# Side-chain replacements in a minibinder against a DUF2158 protein

The site on this DUF2158 domain-containing protein from Cytophagales posed a problem of mixed chemistry. Its strands and loops displayed aromatic and aliphatic side chains among charged groups and exposed backbone. A binder had to cover nonpolar surface while compensating any polar group that it deprived of water.

Target sequence: MTTETLFREGDEVVVKSARNPIPMIVRQVYLNQPNNSVKYKCSWQLFDGRISNTIYDHADLEFVIPSNQG

Starting minibinder, 94 residues: MSALSRLRRRLRRLRRIRRVYRRFQKILRRVFRRYKRLRRRYLASSEGLTPQENIRAIYRILKASASDKDVRRAFNRMKRIARDPSAFEDVANV

Computed backbone of the complex, before any changes:
């Protein structure tokens, strides 16, 4: 049972602090962290077309579309 | 304001951000094909950066090379396209 909704592979997310955020896709979820922290590898496309990946804490991310449906 | 209205507004904003990003990619693909040194600098500076930091990095790189007419034209076109500065705030000091 989780009281927080985890992101899943394929989810579109953005960095919470970005005012007009660039969407990223969750590629991997890392659950084996101390103190129940969860990390996510998120991908986005560089301006030259290559894919870049950056790892984020759960707290840094939000869904691209809040509440996941209207 | 209804929940549907808020969702529609967010979707329009996201569509705009994606469109601007695609236009930047098109412009920069041409620049990077011609100027391999700029591409190398961009890729080197993009390690570990968020997408927002990456936008700042490319603007700084282009500005530093704006003595070249083709680079300056690309930089100015990107600035004009990004009229929503909150999406691409890294032009604030350019």

Nothing was measured, and all structures and outcomes are computed predictions. Each design was made from, and compared with, the best sequence so far, called the parent sequence. All replacements were in the binder.

## Design 1: p.Ile17Asn and p.Tyr21Leu

Together, p.Ile17Asn and p.Tyr21Leu were predicted to impair binding and were discarded. In helix 1, Ile17 had rested against target Asn20 and Pro21, while Tyr21 had contacted target Ile22 and Phe47 and hydrogen-bonded to the Gln45 backbone. The new complex could not be modelled reliably. Losing nonpolar surface and the tyrosine hydroxyl were plausible but inseparable causes.

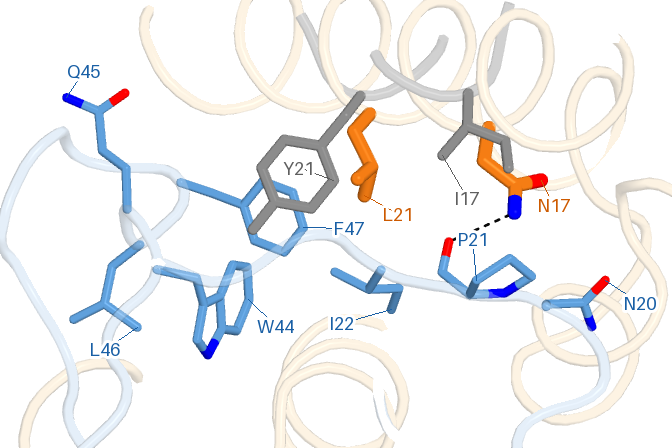
The p.Ile17Asn and p.Tyr21Leu sites, with old side chains gray, new ones orange, and target residues including Asn20, Ile22 and Phe47 blue. Only one of the repeated predictions is pictured each time, with dashes for its possible hydrogen bonds; the text follows the consensus of the predictions, so the two can differ.

## Design 2: p.Arg10Thr and p.Leu43Met

Predicted affinity fell with p.Arg10Thr and p.Leu43Met, so neither was kept. Arg10 in helix 1 had hydrogen-bonded to the target backbone at Phe63 and Val64, and Leu43 in helix 2 had lain against target Asp48 and Arg50. The new binding geometry was uncertain. Threonine was probably too short to replace arginine as a donor, although methionine may also have contributed.

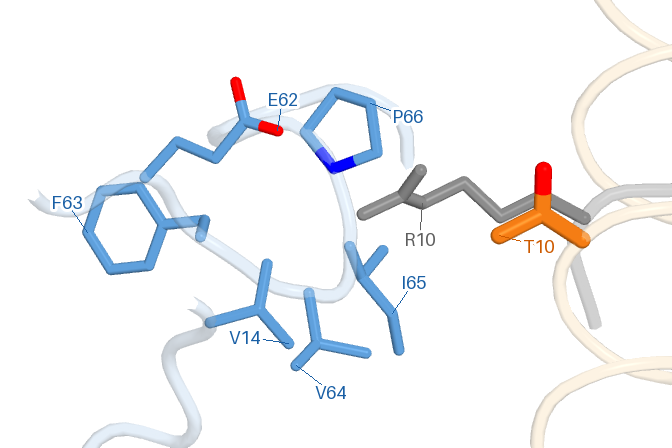
The p.Arg10Thr site with target Glu62, Phe63, Val64 and Pro66.

## Design 3: p.Arg13Asp and p.Glu89Pro

The design carrying p.Arg13Asp and p.Glu89Pro was inferior by the score and was dropped. Arg13 in helix 1 had hydrogen-bonded to target Asn20 and the Arg19 backbone, while the binder's loop residue Glu89 had formed a salt bridge with that same arginine. Neither new residue held a persistent contact. Aspartate cannot donate to a backbone carbonyl and proline has no charge, so either loss could have mattered.

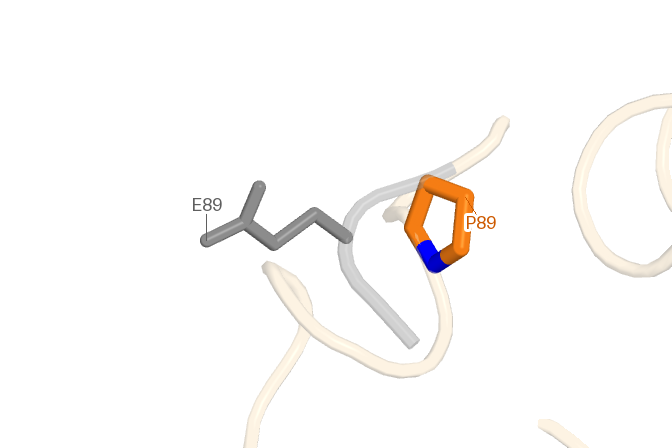
The p.Glu89Pro site, with the old binder superimposed on the new pose and no target residue close enough to draw.

## Design 4: p.Tyr42Ser and p.Ala87Asn

Combining p.Tyr42Ser with p.Ala87Asn was predicted to be harmful, and the parent sequence stood. Tyr42 in helix 2 had covered target Leu46 and Phe47 and hydrogen-bonded to the latter's backbone. Ala87, in a binder loop, had touched target Asn20. No dependable model of the new complex emerged. Serine's lack of a ring and shorter reach offered a likely explanation, but its effect was not isolated.

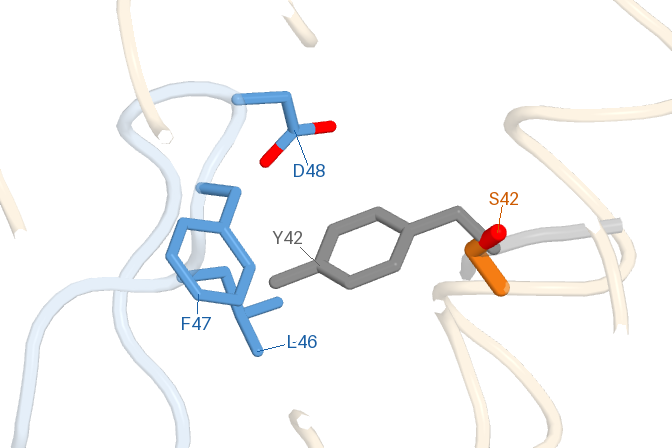
The p.Tyr42Ser site with target Leu46, Phe47 and Asp48.

## Design 5: p.Leu7Gln

Predicted affinity rose with p.Leu7Gln, which entered the parent sequence. Leu7 in helix 1 had only grazed target Ile65, and glutamine lightly touched both Ile65 and Pro66. Nearby, binder Arg10 gained packing against target Val64, and binder Leu14 against target Pro21. A polar amide may have suited this peripheral position and let the helix settle more closely.

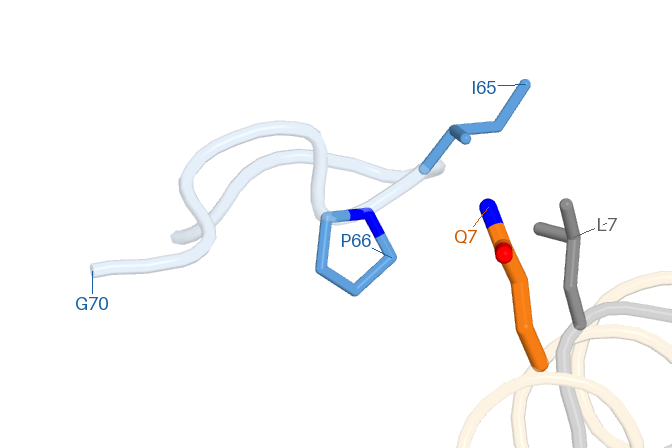
The p.Leu7Gln site with target Ile65, Pro66 and Gly70.

## Design 6: p.Asn54Asp

On its own, p.Asn54Asp was predicted to impair binding severely and was rejected. Asn54 in helix 3 had rested against target Trp44, but the altered binder could not be placed with confidence. Because aspartate nearly matches asparagine in shape, the likely cause was chemical: a carboxylate is costly to strip of water beside an aromatic surface.

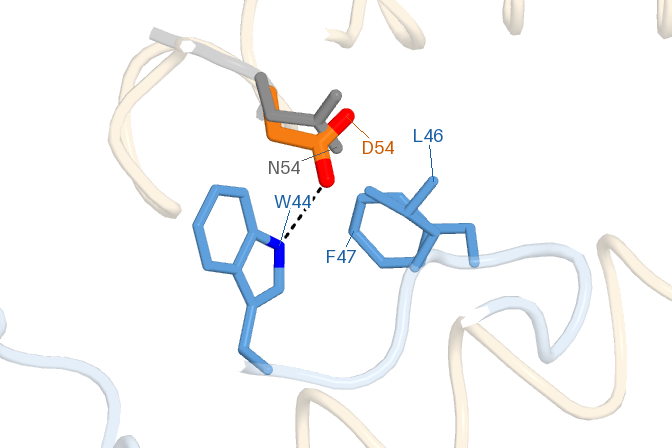
The p.Asn54Asp site with target Trp44, Leu46 and Phe47.

## Design 7: p.Arg18Gln and p.Phe32Leu

With p.Arg18Gln and p.Phe32Leu in helix 1, predicted affinity fell sharply, and both were discarded. Gln18 still touched target Pro23 but lacked arginine's salt bridge to target Glu12. Leu32 retained phenylalanine's contacts with target Phe47 and Asp48, while binder Arg10 lost its packing against target Val64. The missing charge pair, the missing aromatic ring or both could have been responsible.

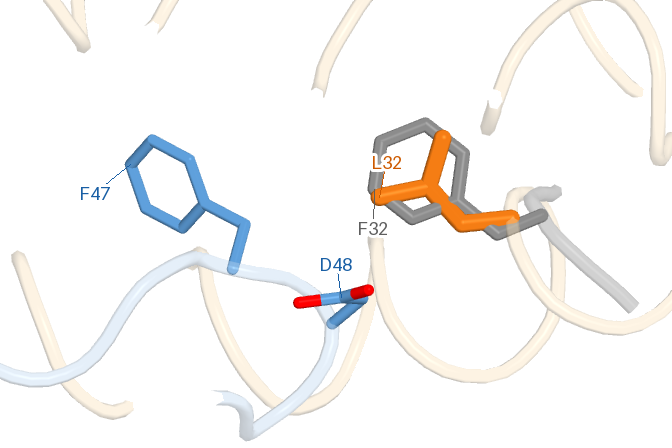
The p.Phe32Leu site with target Phe47 and Asp48.

## Design 8: p.Asp90Glu

The replacement p.Asp90Glu was predicted to be harmless but was not adopted. Asp90, in a binder loop, had brushed target Asn20. Glutamate found no lasting partner, although the backbone of binder Ala87 gained a hydrogen bond to that asparagine. So marginal a side-chain contact apparently left little to lose.

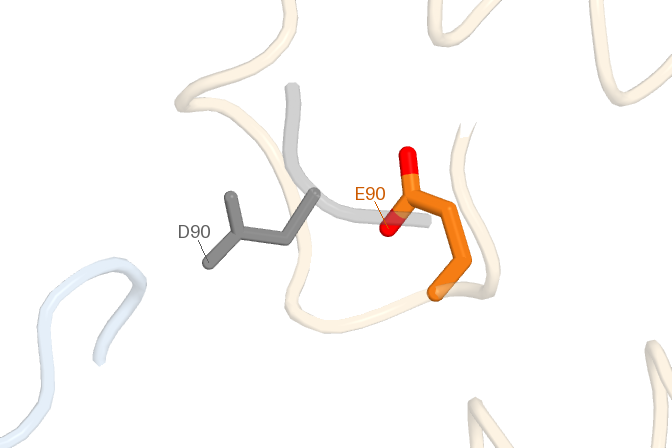
The p.Asp90Glu site, with the old binder overlaid on the new pose and no target residue within drawing range.

## Design 9: p.Ile17Val

Predicted affinity was essentially unchanged by p.Ile17Val, and the parent sequence was retained. Ile17 in helix 1 had contacted target Pro21, whereas valine contacted Asn20. Binder Arg10 also shifted its packing from target Val64 to Glu62. Valine preserved the branched, nonpolar character of the position, which appeared sufficient.

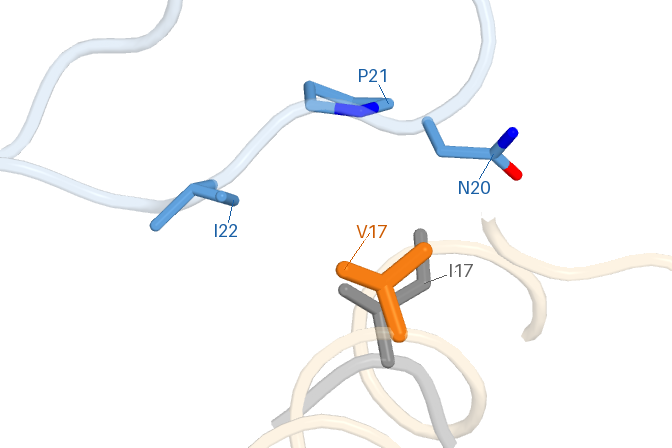
The p.Ile17Val site with target Asn20, Pro21 and Ile22.

## Design 10: p.Arg39Lys and p.Gln52Glu

The pair p.Arg39Lys and p.Gln52Glu was superior by the score and was carried forward. Arg39 in helix 2 had formed a salt bridge with target Asp48 but lay near the positive target Arg50. Lysine touched Asp48 with neither the bridge nor that close approach. In helix 3, Glu52 rested on target Ala18, as glutamine had. Reduced repulsion, or a new negative charge near the target's Arg19 loop, might have explained the gain, but neither replacement was tested alone.

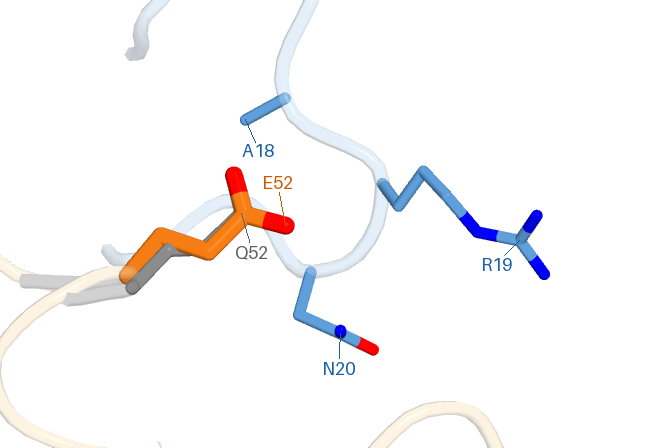
The p.Gln52Glu site with target Ala18, Arg19 and Asn20.

## Design 11: p.Leu14Ile and p.Thr50Gly

Introducing p.Leu14Ile and p.Thr50Gly was predicted to improve binding, and both joined the parent sequence. In helix 1, Leu14 had contacted target Pro21, whereas isoleucine also reached Val14, Pro23 and Val64 of the target. Binder Thr50, in a loop, had leaned on target Tyr56, while glycine only skimmed Trp44, Thr54 and Tyr56. Isoleucine's branching may have fitted the nonpolar patch better, though glycine's flexibility could also have helped.

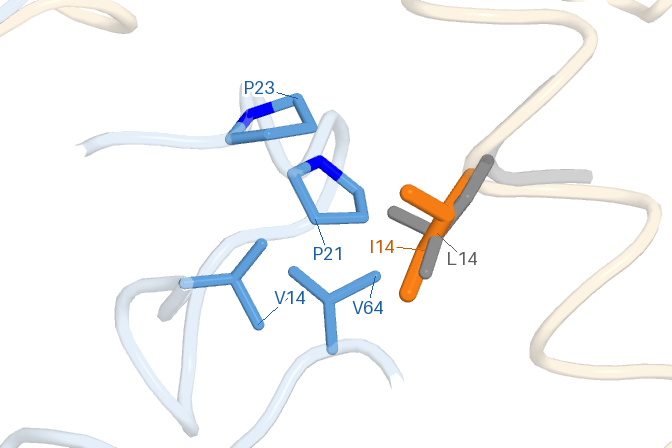
The p.Leu14Ile site with target Val14, Pro21, Pro23 and Val64.

## Design 12: p.Tyr21Lys

The p.Tyr21Lys design was far inferior by the score and was set aside. From helix 1, lysine retained tyrosine's contacts with target Ile22, Phe47 and the Gln45 backbone. Elsewhere, despite some new contacts, binder Phe32 and Asn54 lost their packing against target Phe47, and binder Ile55 against target Ile22. A flexible, charged chain apparently reached the same partners without supporting the surrounding cluster as the ring had.

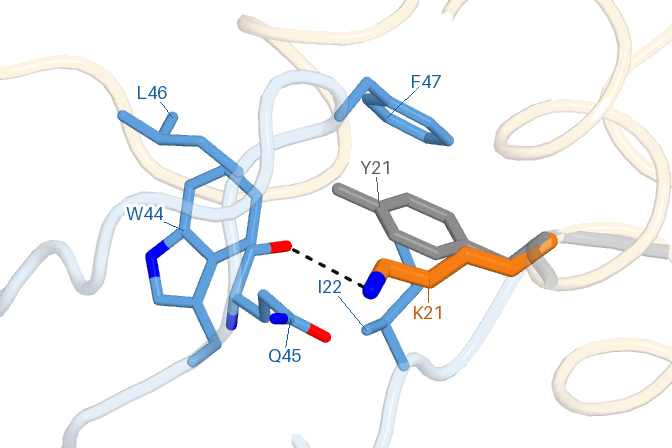
The p.Tyr21Lys site with target Ile22, Gln45 and Phe47.

## Design 13: p.Asp90Asn

Predicted affinity held about level with p.Asp90Asn, which was not kept. In this parent sequence, loop residue Asp90 touched target Arg19 and hydrogen-bonded to target Asn20. Asparagine maintained neither contact, suggesting that these interactions added little, perhaps because water competed for them.

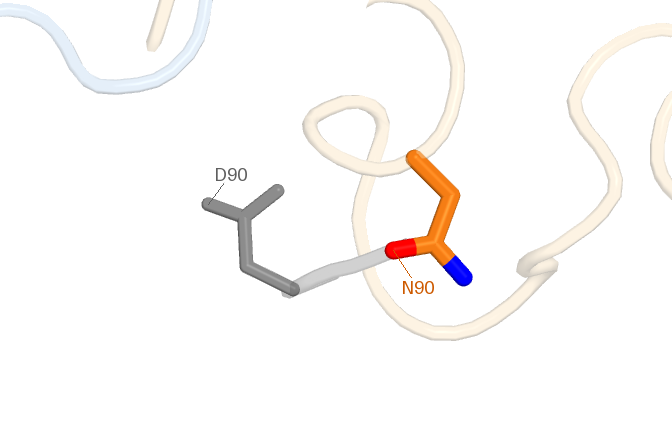
The p.Asp90Asn site, with the old binder superimposed on the new pose and no target residue near enough to show.

## Design 14: p.Arg29Gln

By the score, p.Arg29Gln was neutral, and the parent sequence stayed in place. Arg29 in helix 1 had no regular target partner, and glutamine only brushed target Phe47 and Asp48. The position seemed too peripheral for its charge to matter.

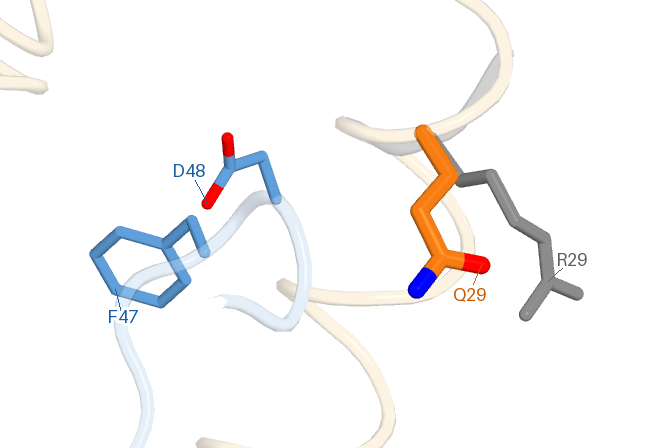
The p.Arg29Gln site with target Phe47 and Asp48.

## Design 15: p.Leu43Ile and p.Asn54Asp

Together, p.Leu43Ile and p.Asn54Asp were predicted to be very harmful and were rejected. Ile43 in helix 2 kept leucine's contact with target Arg50. In helix 3, Asn54 had packed against target Trp44 and Phe47, whereas aspartate scarcely reached them. Among other shifts, binder Glu52 lost contact with target Ala18. Since p.Asn54Asp alone had caused a large predicted loss, it was the likelier cause here, again suggesting a penalty for charge beside these rings.

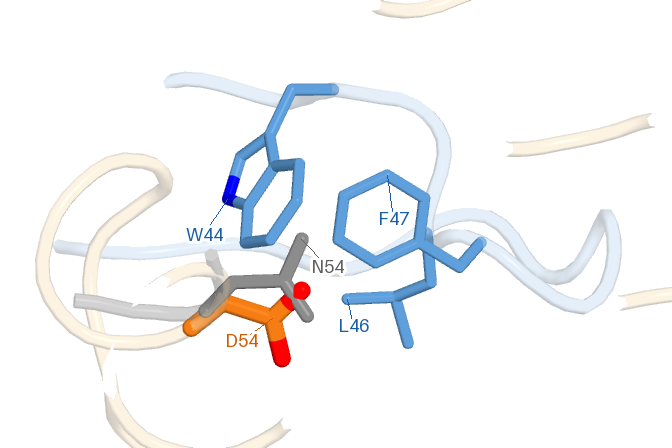
The p.Asn54Asp site beside target Trp44, Leu46 and Phe47.

## Design 16: p.Tyr35Leu

The loop replacement p.Tyr35Leu was predicted to be harmless and was not retained. Neither side chain consistently touched the target, which probably explained why this ring was dispensable. A new salt bridge between binder Asp90 and target Arg19 brought no evident benefit.

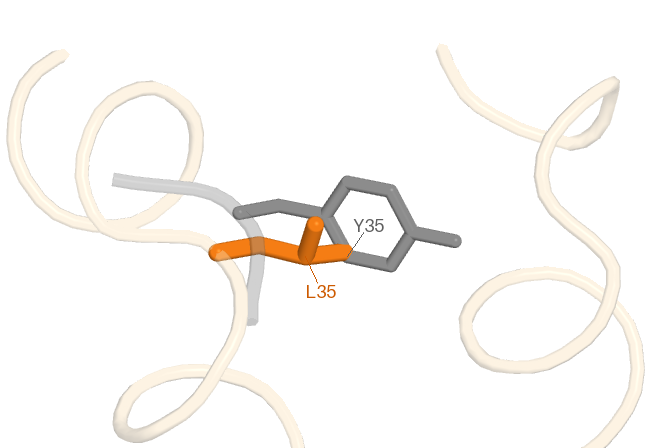
The p.Tyr35Leu site, with no target residue close enough to draw.

## Design 17: p.Arg18Lys

With p.Arg18Lys, predicted affinity hardly moved, and the parent sequence kept arginine. Lysine in helix 1 preserved both the salt bridge to target Glu12 and the packing against target Pro23, while binder Asp90 gained a salt bridge to target Arg19. Alongside design 7, this suggested that positive charge mattered more than which basic residue supplied it.

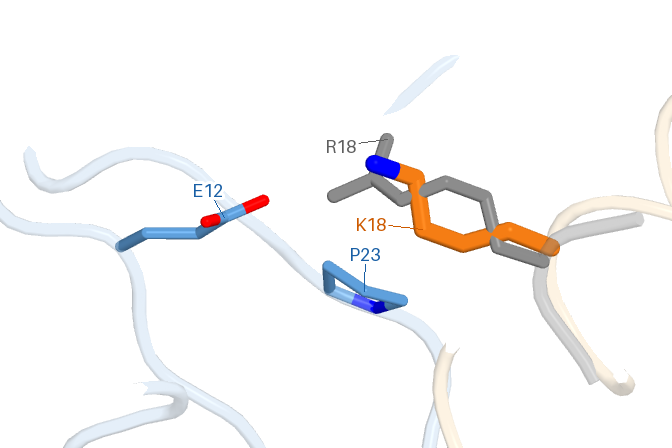
The p.Arg18Lys site with target Glu12 and Pro23.

## The accumulated replacements

The best design overall carried p.Leu7Gln, p.Leu14Ile, p.Arg39Lys, p.Thr50Gly and p.Gln52Glu. It was far superior to the starting design by the score, and its interface was predicted with confidence.

Final sequence: MSALSRQRRRLRRIRRIRRVYRRFQKILRRVFRRYKRLKRRYLASSEGLGPEENIRAIYRILKASASDKDVRRAFNRMKRIARDPSAFEDVANV

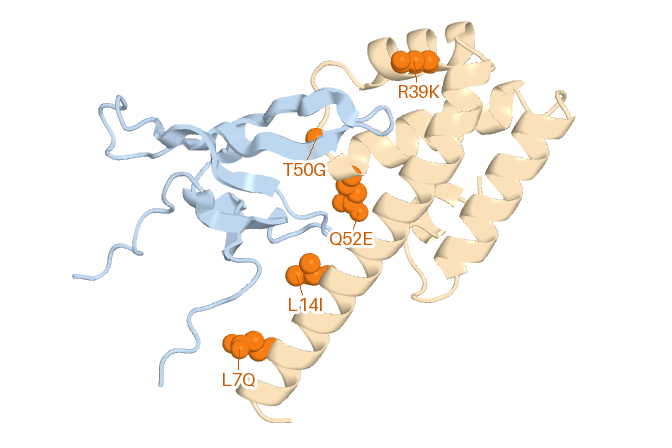
The whole final complex, with the target pale blue, the binder pale orange and side chains that differ from the start as orange spheres.

## What the predictions favored

The predictions favored an uncharged, largely hydrophobic cluster around target Phe47, Ile22 and Trp44, built from binder Tyr21, Phe24, Leu28, Phe32, Tyr42, Pro51, Asn54, Ile55 and Ile58. Single replacements gave the clearest support for tyrosine at 21 and a neutral amide at 54. Near target Pro21, branched nonpolar residues suited binder positions 14 and 17.

Around these patches, the favored binder reached the target backbone through Arg10, Arg13, Gln25 and Glu52, and offered arginine or lysine at 18 to target Glu12. Glutamine was preferred to leucine at 7, whereas Ile14, Lys39, Gly50 and Glu52 were supported only in pairs. Binder positions 29, 35 and 90 tolerated the replacements tried.

Above all, the predictions argued against placing charge in the aromatic cluster, as with lysine at 21 or aspartate at 54. Less conclusively, they also argued against shortening the side chains that reached the target backbone or removing the positive charge at 18.